Substitutions in a nanobody against a histidine kinase

The target is a histidine kinase from an Ardenticatenales bacterium, possibly a single domain of it: MTEPHRATILVVEDNADNMFVVIELISRMPSVHFVDGYVTGRELFRMIESRPTLIPELILLDIQIPGEDGYMVLKRIRLEPRLAQTRVVALTANVMPQDIEKARLAGFDGFIGKPISFHRFPEQIDRILQGESVWESR

The starting nanobody, numbered sequentially along the chain, is: DVQLVESGGGVVQPGGSLRLSCVASGYTFSDVVMGWYRQAPGKEREKVAHIFGVDYTSYADSAKGRFTISRDESKNTVYLQMNSLRPEDTAAYYCRAYLLSTEEEYWGQGTLVTVSS

All structures and changes in binding are computed predictions, not measurements.

The first mutant, D55G+Y98N, is predicted to weaken binding greatly. In the starting design, D55 in CDR2 forms a salt bridge and a backbone hydrogen bond with target R28, while Y98 in CDR3 lies against target N15 and D17 and hydrogen-bonds to N15. The mutant cannot be placed reliably on the target, and losing either the charge or the ring could be responsible. The starting design remains the incumbent, the best so far and the parent of the next mutant.

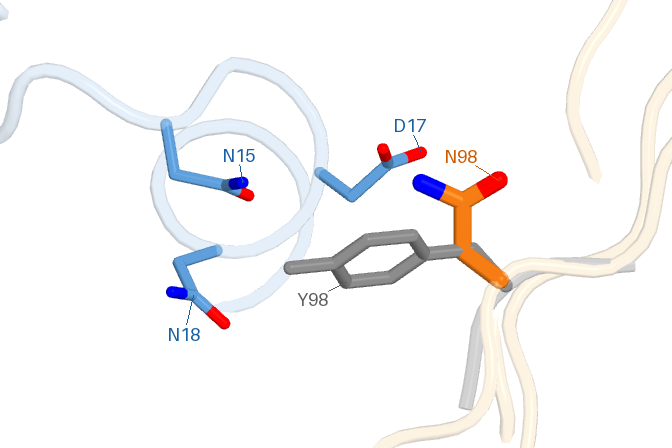
Y98N, laid onto the starting pose near target N15, D17 and N18, with the old side chain gray, the new one orange and target residues blue. Each close-up shows one of several predicted models, with close polar atoms joined by dashes; the text counts only contacts that most of the models share.

D55Y+L100E is expected to reduce affinity sharply. It removes the acid paired with target R28 and puts a charge on CDR3 where leucine touched the nonpolar target V21. Either could be costly, but no trustworthy pose is available to tell.

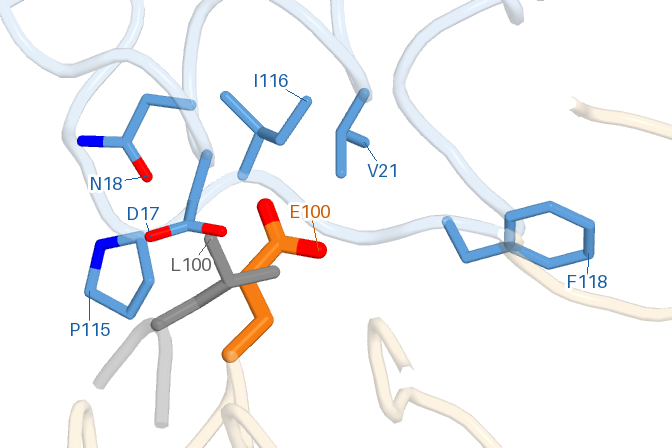
L100E beside target D17, V21 and F118.

For D31N+Y56T, the predicted effect is negative. Y56 in CDR2 rests on the helical target residues E24, L25 and R28. Threonine keeps E24 and hydrogen-bonds to R28 but no longer reaches L25, so lost nonpolar contact is a plausible cause. In CDR1, D31 has no stable partner, and N31 only grazes target I116.

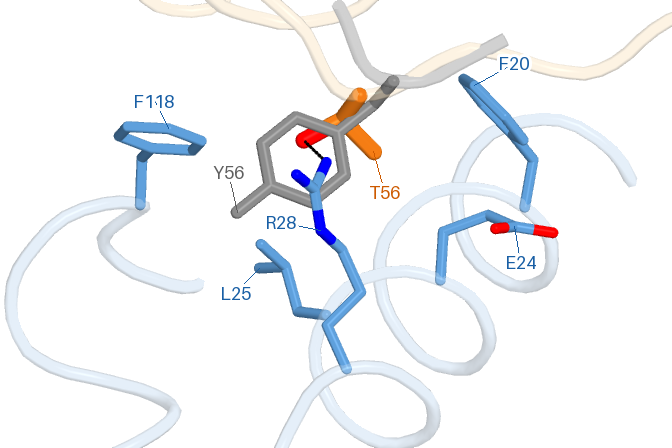
Y56T beside target E24, L25 and R28.

Y56I+T57S leaves predicted binding about unchanged. Isoleucine keeps the tyrosine's partners and adds target F20 and F118, but binder D55 loses its backbone hydrogen bond to target R28, perhaps offsetting the gain. Binder position 57 is peripheral with either side chain.

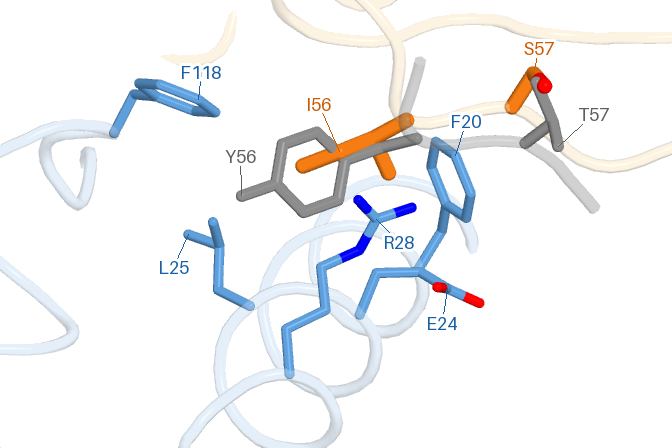
Y56I+T57S near target F20, E24, L25, R28 and F118.

H50N+Y56L is predicted to stabilize the complex and becomes the incumbent. Leucine holds target E24, L25 and R28 and adds F118, which suggests that an aliphatic side chain suits this partly nonpolar patch. N50, also in CDR2, meets target F20 as histidine did. Elsewhere, binder D31 gains a salt bridge to target R138, and binder L100 moves from target V21 to D17. Neither substitution can be credited alone.

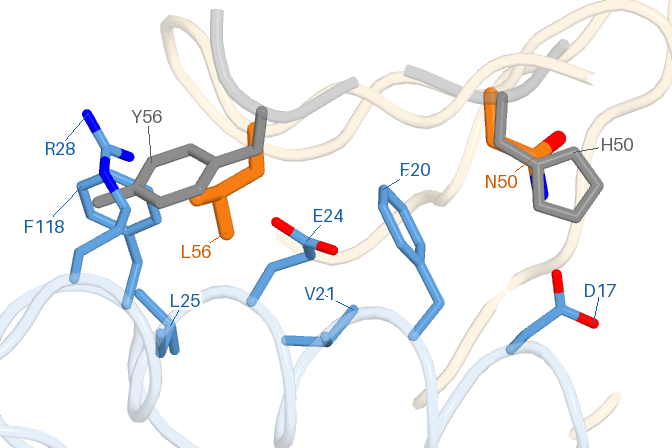
H50N+Y56L near target F20, E24, L25, R28 and F118.

L56W is predicted to destabilize the complex severely. Tryptophan touches the same target residues as leucine, but the salt bridges from binder D31 to target R138 and from binder D55 to target R28 disappear, as does the contact of binder L100 with target D17. The large ring probably fits only by shifting the nanobody.

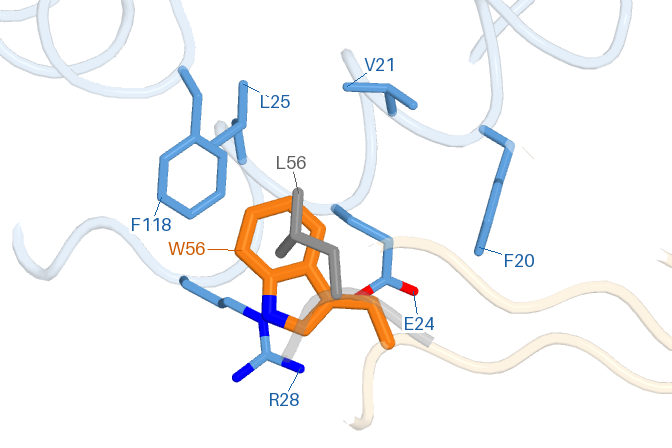
L56W among target E24, L25, R28 and F118.

F52A+V54L, both in CDR2, is expected to enhance affinity and is carried forward. Alanine gives up target V21 but keeps F20 and F118, while binder position 54 goes from brushing F118 to having no consistent partner. Target F118 also exchanges binder L56 for L100. Removing the ring may let the loops settle differently, though the contacts do not clearly explain the gain.

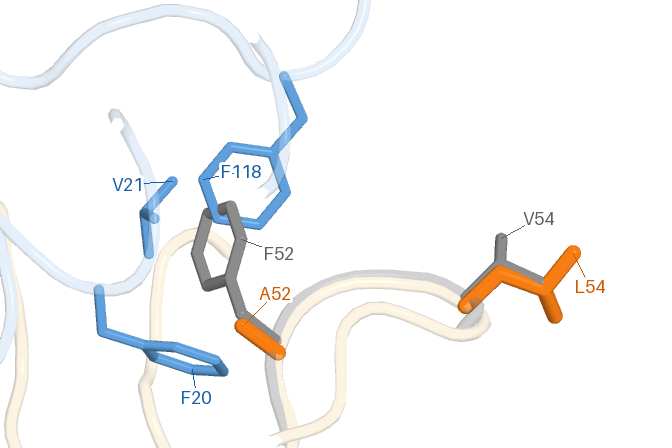
F52A+V54L near target F20, V21 and F118.

The predicted effect of D31M+Y98H is strongly negative. Methionine trades the salt bridge with target R138 for nonpolar contact with target P115 and F118. Histidine hydrogen-bonds to target D17 but lets go of N15, and binder L100 comes away from target D17, N18 and F118. The new contacts apparently cannot make up for the old.

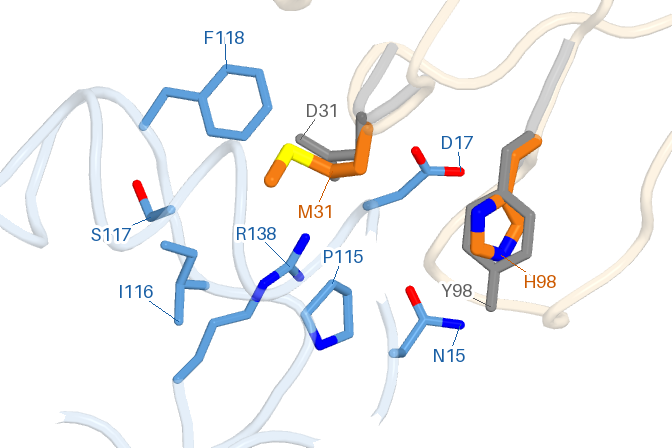
D31M+Y98H near target N15, D17, P115, F118 and R138.

V33L is predicted to weaken binding substantially. This CDR1 position sits against target D17 and F20 with either side chain. However, binder A52 loses target F20, and binder L100 slides from target D17 and N18 to V21. The longer side chain seems to act as a wedge where valine already fills the space.

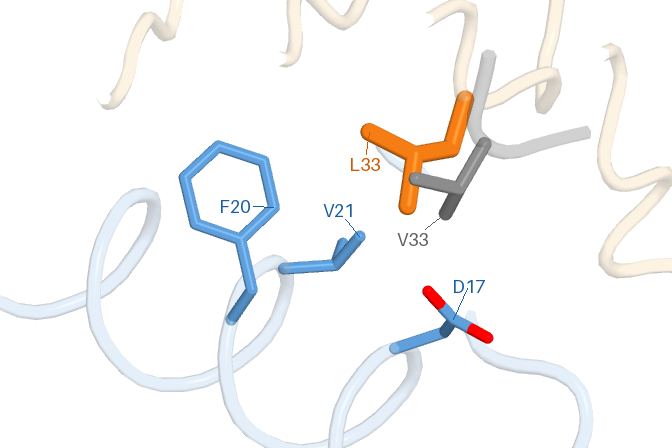
V33L beside target D17, F20 and V21.

With S58D+L100F, expected affinity stays about level, and the incumbent stands. Phenylalanine keeps the leucine's partners and spreads onto target V21, P115 and I116. Binder D31 gains contact with target F118, including a hydrogen bond to its backbone, but binder Y98 loses its hydrogen bond to target N15. Position 58 in CDR2 still meets target F20. A broader footprint need not improve predicted binding.

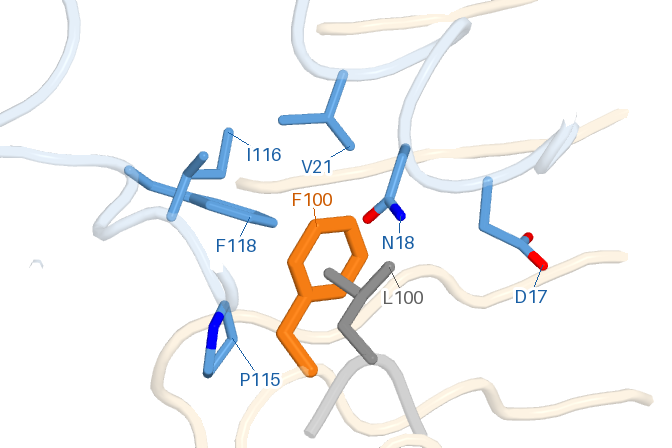
L100F among target D17, N18, V21, P115, I116 and F118.

S58V makes little difference to predicted binding. Valine lies against target F20 just as serine does, so this position appears to accept small side chains of differing polarity. The incumbent keeps serine.

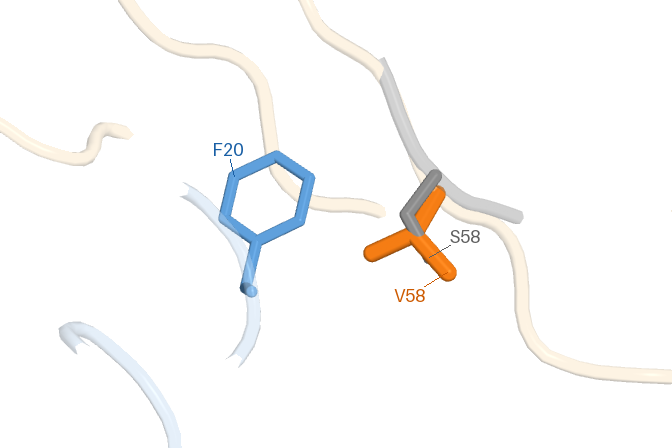
S58V beside target F20.

V33H+Y98H is predicted to destabilize the complex greatly. No dependable pose emerges, so the new contacts are unknown. Histidine may crowd the space that valine occupies against target D17 and F20, and the shorter ring at binder position 98 may fail to reach target N15.

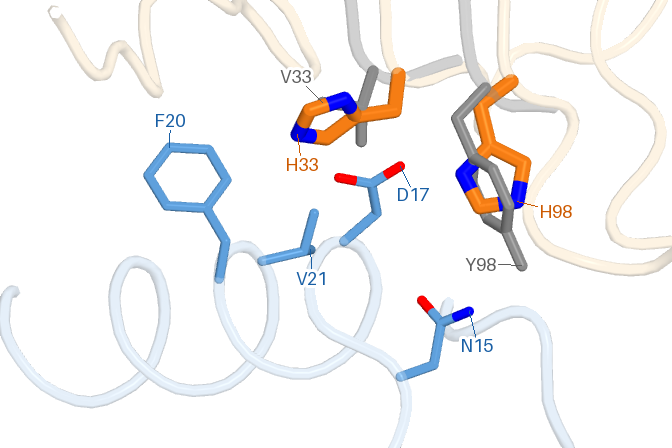
V33H+Y98H near target N15, D17, F20 and V21.

The predicted effect of D55N is neutral, and it is not adopted. Asparagine preserves the backbone hydrogen bond to target R28 and replaces the salt bridge with a hydrogen bond. A polar partner for this arginine seems sufficient without a charge.

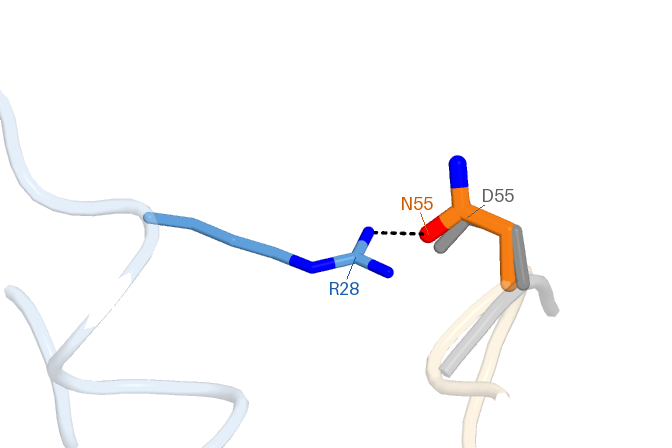
D55N beside target R28.

G53L is predicted to strengthen binding and gives a new incumbent. Glycine at this CDR2 position hardly reaches target F118, whereas leucine presses against it, and binder L56 regains its own contact with that ring. Better burial of the aromatic side chain is the likely reason.

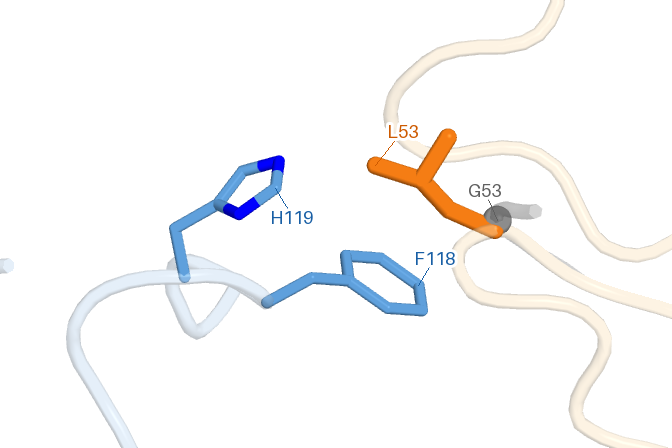
G53L beside target F118 and H119.

R96H+Y98S, both in CDR3, is expected to reduce affinity. Arginine forms a salt bridge with target D17, which the shorter, mostly neutral histidine only skims. Serine touches and hydrogen-bonds to D17 but abandons target N15. Both losses may contribute.

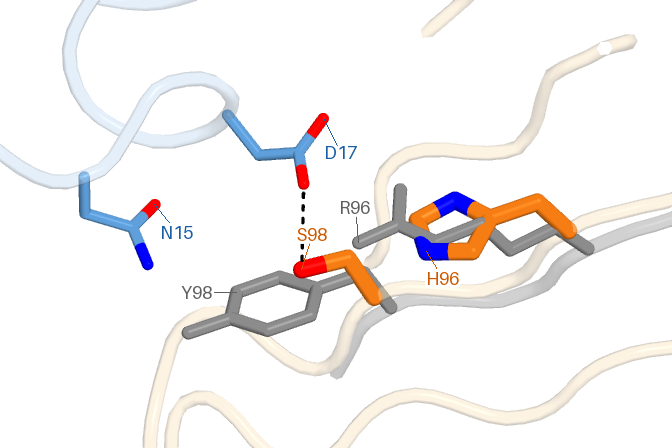
R96H+Y98S near target N15 and D17.

L100I has a large negative predicted effect. Leucine spans target D17, N18 and F118, while isoleucine retains only F118. Binder D31 also loses its salt bridge to target R138, and binder V33 loses target D17. Because the side chains are isomers, shape is the probable cause: branching next to the backbone seems to fit poorly here.

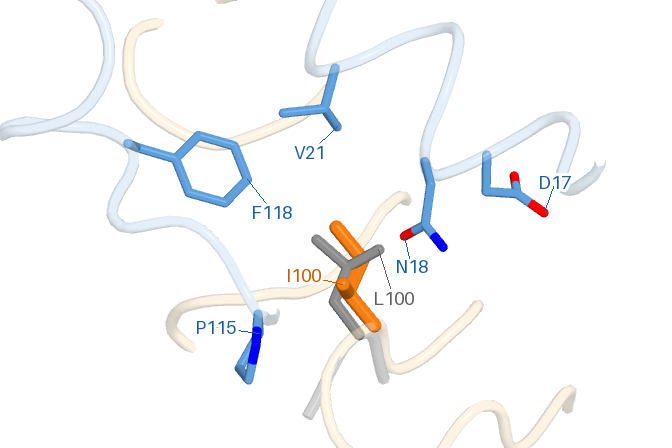
L100I near target D17, N18 and F118.

The best design overall carries H50N+F52A+G53L+V54L+Y56L, all in CDR2, and is predicted to bind far more strongly than the start, with a confidently modelled interface. Its sequence is: DVQLVESGGGVVQPGGSLRLSCVASGYTFSDVVMGWYRQAPGKEREKVANIALLDLTSYADSAKGRFTISRDESKNTVYLQMNSLRPEDTAAYYCRAYLLSTEEEYWGQGTLVTVSS

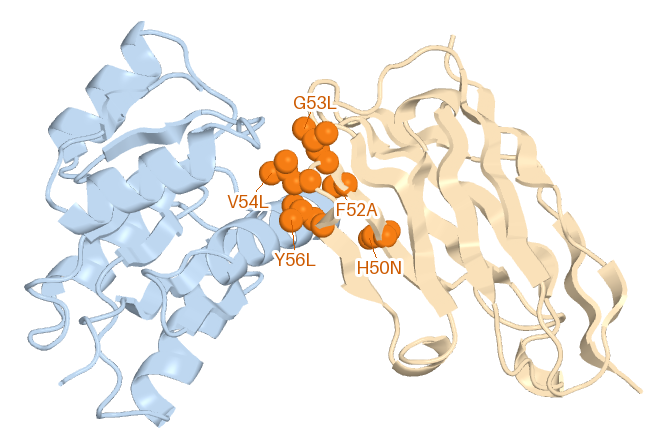
The whole final complex, with the target pale blue, the binder pale orange and the substituted side chains as orange spheres.

The predictions favor a binder that covers target F20 and F118 with mostly aliphatic side chains. In the final model, binder A52 touches both rings, N50 meets F20, and L53 and L54 lie against F118. Binder L56 reaches both rings as well as target V21, E24, L25 and R28, and the backbone hydrogen bond to R28 now comes from binder L54. A compact V33 and a leucine at 100 complete the binder's fit around target D17.

Around this core, the predictions favor keeping the polar pairs of binder D31 with target R138, binder R96 with target D17, and binder Y98 with target N15, although none of these binder residues is substituted alone. The binder tolerates asparagine at 55, valine at 58, and aspartate at 58 together with phenylalanine at 100. The predictions argue against enlarging position 33, placing tryptophan at 56 or isoleucine at 100, and replacing Y98, since every mutant lacking that tyrosine is expected to bind more weakly than its parent.